The target is a PAS domain S-box protein from an Armatimonadota bacterium.

Target sequence: MDQKYETIIEDYLDPLAEYEQLFRTVFERSQDAVFVSEPDPEGAVIEANPAAAEMHGYSIEEFAKLKTSQLHPIESVHRAKAGLDRMLEGGWVEVEHEHIRKDGSRFPVLYRAGAVQYLGRKVILSFVRDLTSEKRVEDALLQCEMTLASWI

Starting binder, 86 residues: MSEEEEVEEIEERLQRIFAYLAIVANKYFGGNVYVFFNEDGKAVLKLPPPPDDDDSDEQREILEAIYEALEIINPLMDILKEIKKQ

Co-folded model of the target and the binder:
């Protein structure tokens, strides 16, 4: 790198390091599952926090080597592609569907994602919420309602 | 290390900072907050209005930190673009 540019760049990177450390700490310790991926159907993972890996049953090292196509059932491929197309057109996607853990078990999620630009390059920012507990409560209430209706 | 490899390492670092920024904004201001690039190529923050009672000194400090980081990131991206022209 040209010596002129190296000095100028360091003058920007030095003060940025403090903010980077603050934000990285929040990202790493957050209970919200978040990851960033390539903007294509395979969606190689670029960055993920520990909550995302733990939710899906992976170590952080394993999750960082995944493709997002591995996180959803293969029968969802058309929906995933349609969602990606919408995101690349500038929309945000919010959908309830299923994800797959490392052990092959399926679980309901609320998936929210959109395309963001970074240094002239698009990436996909994804937020995932595990809905297992919410769906268990819903199922229990439905069973109660069905039982009550059968008594009438 | 080649000049192209040095620029790529800096860009990867900025990409991670951008991801961290988006996550911090989501944690403190809800799920509809995100960072995007406007038509001028500047990274900007989009916030939904929080409920009045949810504002805190911590939220204000985090928002200020995000804006200060973007003020550093934006000129640095311009410099990296200039280097790539050469």

The site combines the target's N-terminal helical region, including Y12, L16, Y19, F23 and F27, with strand residues such as V34, Y118 and F127. The binder meets it mainly through two helices. All structures and outcomes are computed, with no laboratory measurement behind them.

Each step modifies the current lead, initially the starting design. Residues belong to the binder unless labelled as the target's.

## Step 1

With V7->L + I10->L + R16->N + I17->R in helix 1, the complex is predicted to form far less readily. The variant has no reliable placement. In the lead, I17 lies against target L16 and E20, so arginine may bring charge into a partly hydrophobic contact, although the other changes could also be responsible.

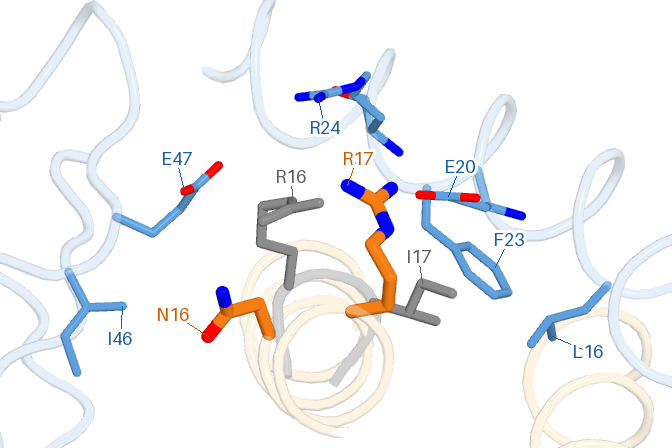
I17->R and R16->N, overlaid on the earlier pose near target L16, E20 and E47, with old side chains gray, new ones orange and target residues blue. In every panel, a dashed line is a polar contact in that particular model; some don't hold up in repeat predictions, and the text doesn't count them.

## Step 2

E3->Y + Q86->E is predicted to preserve affinity, and the lead stays. Y3 still touches target M1 and adds a hydrogen bond to the backbone of target D2, while E86 loses glutamine's hydrogen bond to target Y5. These terminal effects may be minor or may cancel.

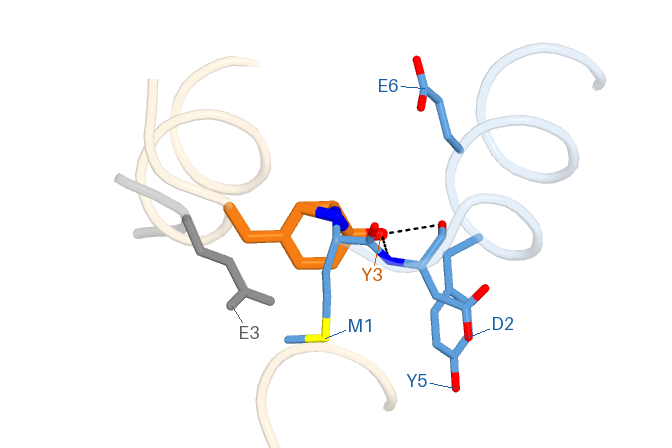
E3->Y beside target M1, D2 and Y5.

## Step 3

The R13->K + Y20->Q variant is expected to bind worse, and its pose is uncertain. Lysine retains the charge that pairs R13 with target E20. Glutamine, however, removes a ring that contacts target F23, R24 and F27 and hydrogen-bonds to target E47, plausibly the greater loss.

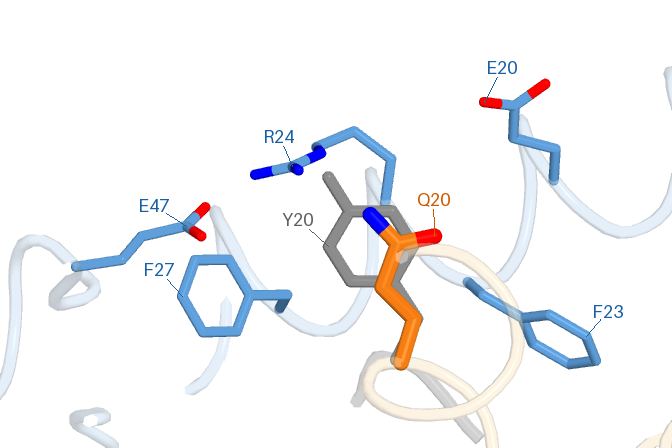
Y20->Q among target F23, R24, F27 and E47.

## Step 4

If the binder takes L14->F + I23->T, the modelled complex forms less readily, with no dependable pose. In the lead, L14 meets target Y118, and I23 rests on target F27 and V34. Phenylalanine may crowd the first contact, or the smaller, polar threonine may weaken the second.

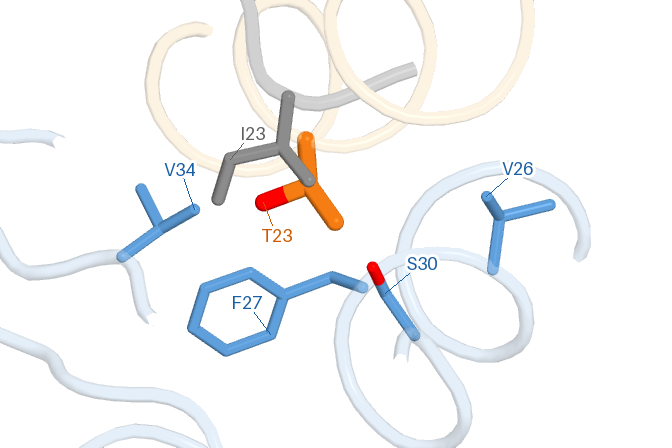
I23->T, overlaid on the earlier pose near target F27 and V34.

## Step 5

Y20->F + L76->F is predicted to reduce affinity and leaves the placement unresolved. F20 keeps the ring but lacks the hydroxyl that bonds to target E47. In helix 2, F76 adds bulk where leucine fits against target I9, Y12 and L13. Either could account for the decline.

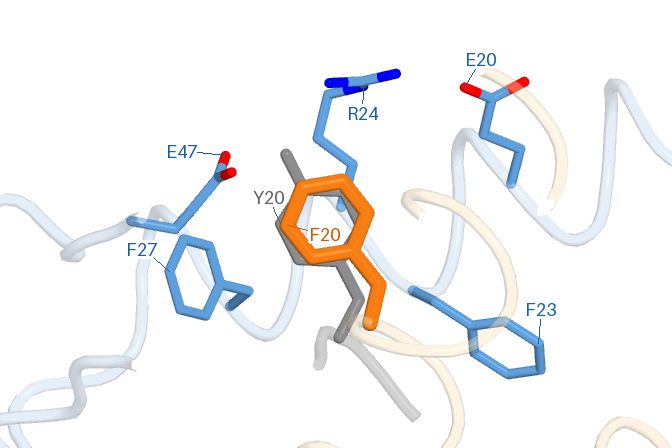
Y20->F near target F23, F27 and E47.

## Step 6

The V7->L + L76->I variant binds worse in the prediction, again without a settled pose. V7 only grazes target M1, which makes position 76 the likelier cause. Isoleucine matches leucine in size but branches nearer the backbone, suggesting that shape matters here.

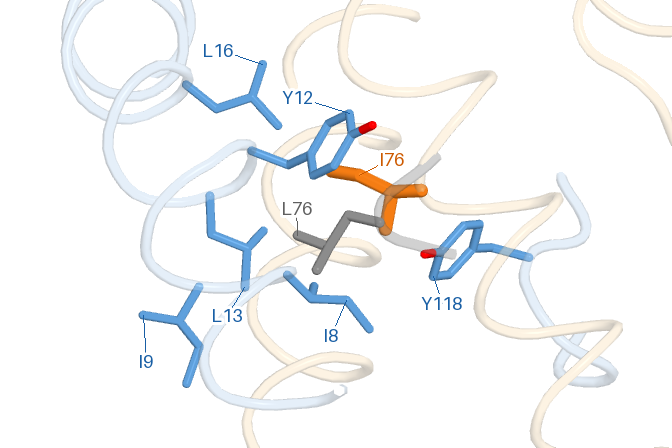
L76->I near target I9, Y12 and L13.

## Step 7

With A22->R + I73->L, the complex is expected to form less readily, and no reliable pose emerges. Arginine places a long, charged chain where alanine just reaches the hydrophobic target L125 and F127. Leucine reshapes the side chain touching target L16. Their effects cannot be separated.

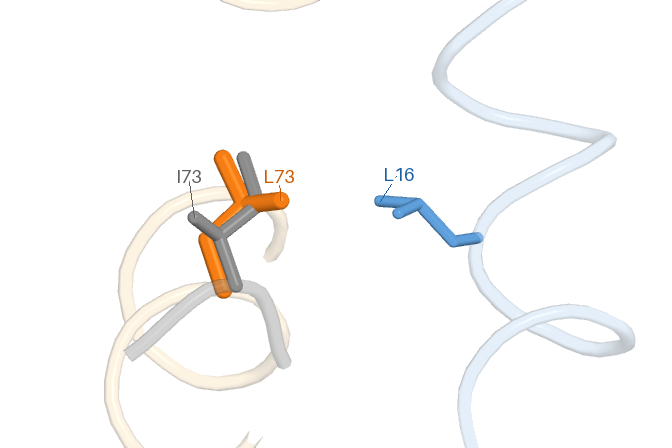
I73->L, overlaid on the earlier pose beside target L16.

## Step 8

E6->D + I72->A + L80->N + E82->L is predicted to reduce affinity sharply, leaving the binder's position uncertain. Positions 6, 80 and 82 hardly reach the target, whereas I72 nestles among target Y12, P15, L16 and Y19. Shortening it to alanine probably leaves a gap.

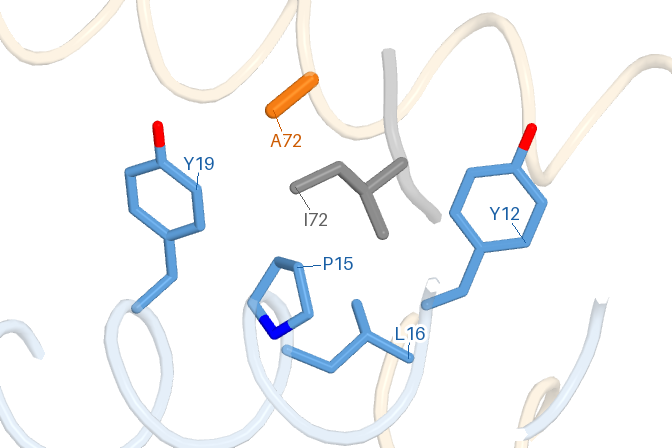
I72->A among target Y12, P15, L16 and Y19.

## Step 9

The K27->I + F37->Y variant is predicted to bind better and becomes the current lead. At position 27 in helix 1, a lysine touching target V26 gives way to an isoleucine against target V34 and F127, a hydrophobic match that may explain the gain. On the binder's strand, Y37 loses phenylalanine's contacts with target Q117 and Y118.

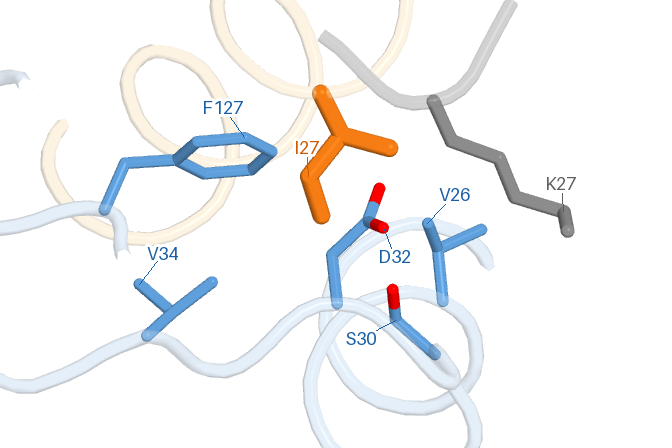
K27->I near target V26, V34 and F127.

## Step 10

With I72->F + P75->R, the modelled complex forms about as readily, so neither change is kept. F72 covers the same target residues as isoleucine, suggesting room for a larger hydrophobic group. R75 adds a hydrogen bond to target Y12 without evident net benefit.

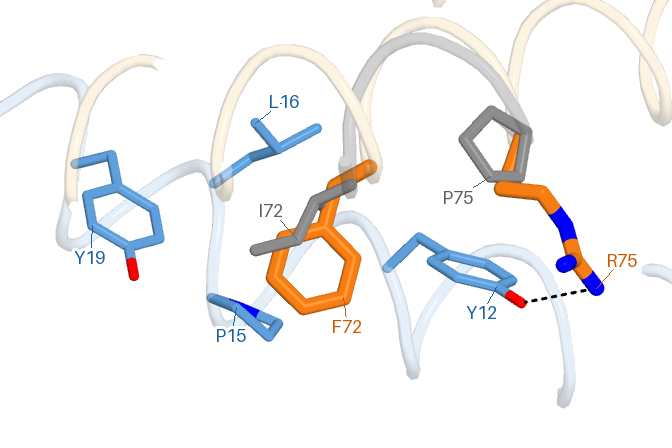
I72->F and P75->R near target Y12, P15, L16 and Y19.

## Step 11

R13->K + N26->Y + E68->K + A69->Y is predicted to reduce affinity greatly. K13 loses the salt bridge to target E20, and K68 the hydrogen bond to target Y19. Y26 gains contacts with target W92, R112 and F127, and Y69 reaches target L16. These additions evidently do not compensate, and the larger rings may strain the fit.

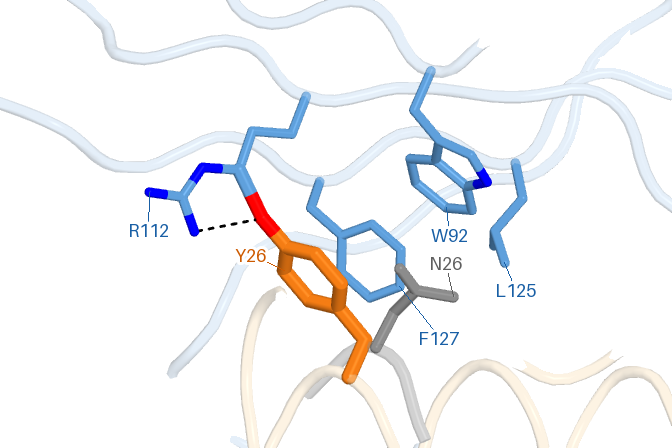
N26->Y near target W92, R112 and F127.

## Step 12

The Y34->F + I66->T + E68->P + I79->L variant is expected to bind far worse and has no trustworthy pose. Proline cannot reproduce the hydrogen bond from E68 to target Y19 and may distort helix 2. Threonine also puts a polar group where I66 meets target F23. The other two changes are conservative.

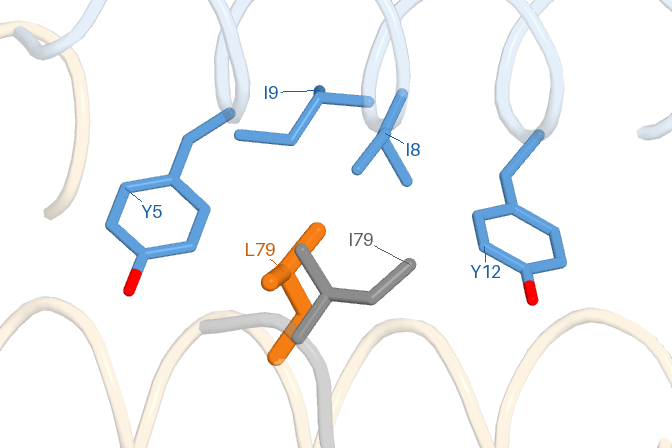
I79->L near target Y5 and Y12.

## Step 13

If helix 2 takes I62->T + A65->N + E68->M + I79->T, the complex is predicted to form less readily. M68 still touches target Y19 but loses the hydrogen bond, and N65 sets a polar amide against target Y19, L22 and F23. Both are plausible costs. T62 loses a marginal contact, and T79 exchanges target Y5 and Y12 for target I8.

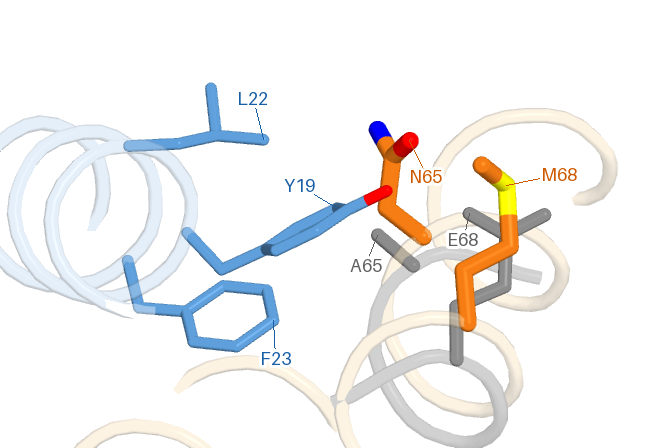
A65->N and E68->M near target Y19, L22 and F23.

## Step 14

V33->F + I72->L + L76->W + I83->Y is predicted to lower affinity substantially. L72 loses target Y12, while W76 gives up target I9 and L13 and meets target I8. Contacts at positions 33 and 83 are unchanged. The decline is consistent with a poorer fit along helix 2.

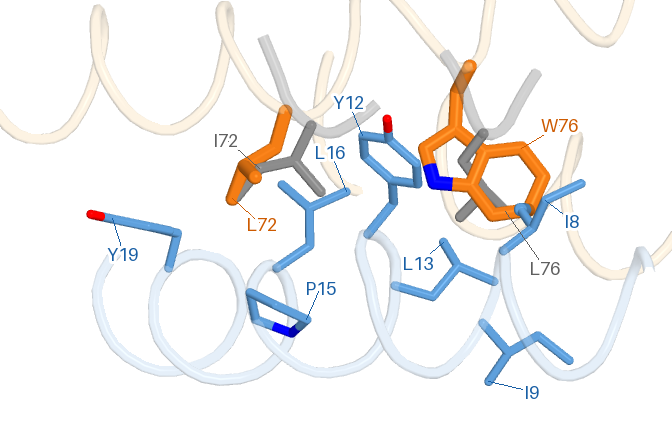
I72->L and L76->W near target I8, I9, Y12 and L13.

## Step 15

The R13->M + L21->M + Y34->W + I79->E variant binds better in the prediction and becomes the current lead. M13 trades the salt bridge to target E20 for hydrophobic contact with target L13, L16 and A17, so that bridge appears dispensable. M21 stays on target F23, W34 touches target A115 as well as target W92, and E79 forms a salt bridge with target K4. No single change can be credited.

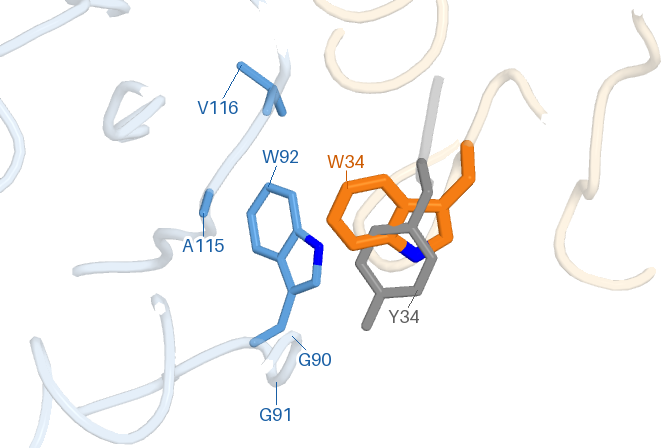
Y34->W beside target W92 and A115.

## Step 16

With Q15->N + A22->T, the complex is expected to form more readily, and both changes are carried forward. The shorter N15 keeps target L119 but loses target G120. T22 rests on target V116, whereas alanine only brushed target L125. A modest increase in size may fill space beside the target's strands.

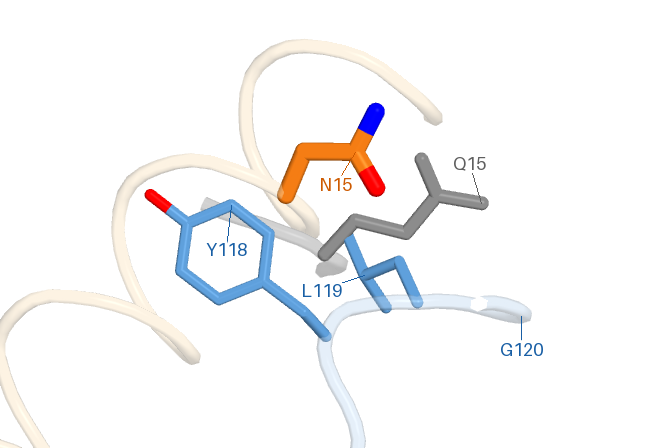
Q15->N near target Y118, L119 and G120.

## Step 17

R16->W + I62->L is predicted to reduce affinity severely. R16 forms a salt bridge with target E20, despite lying near the like charge of target R24. Tryptophan loses that bridge and makes only glancing contacts, which seems the likelier cause, since L62 gains packing against target F23 and V26.

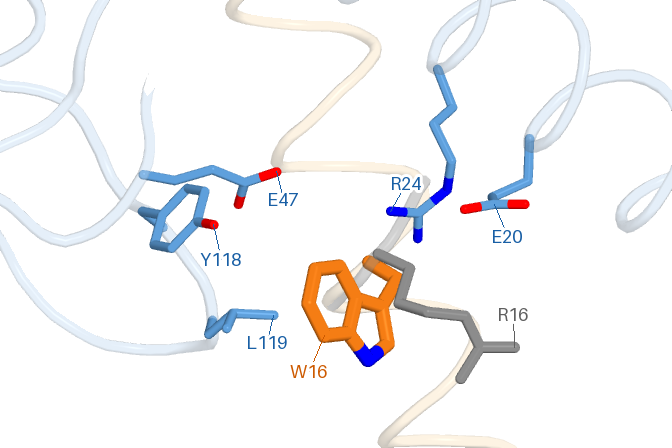
R16->W near target E20, R24 and E47.

## Final design and target preferences

The best design comes from step 16 and combines the changes of steps 9, 15 and 16. It is predicted to bind far better than the starting design, with a confidently modelled interface.

Final sequence: MSEEEEVEEIEEMLNRIFAYMTIVANIYFGGNVWVFYNEDGKAVLKLPPPPDDDDSDEQREILEAIYEALEIINPLMDELKEIKKQ

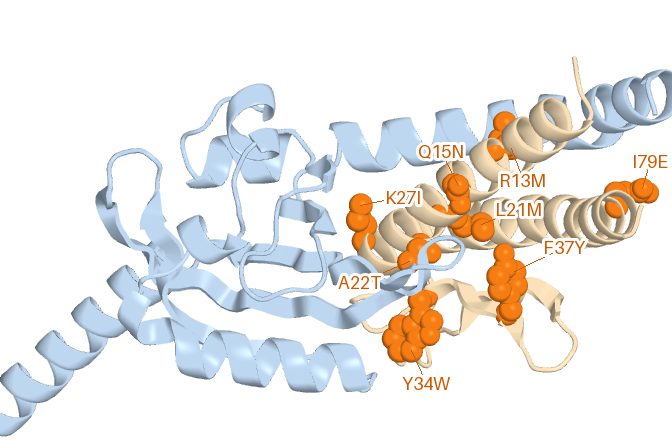
The final complex, with the target pale blue, the binder pale orange and side chains that differ from the start as orange spheres.

Because every step combines changes, preferences at single positions are inferences. The predictions favor hydrophobic side chains over target L16, Y19, F23 and F27, supplied by I17, M21, I23, I66 and I73, with small alanines at 65 and 69. Position 72 appears to accept isoleucine or phenylalanine, and 76 does best as leucine. M13 suits the target's helical surface, while I27 and the compact T22 suit its strands.

The favored polar pairs are R16 with target E20, Y20 with target E47, E68 with target Y19, and E79 with target K4. The predictions argue against replacing Y20 or E68, shrinking position 72, enlarging position 76, or putting polar or charged groups into the central hydrophobic contacts.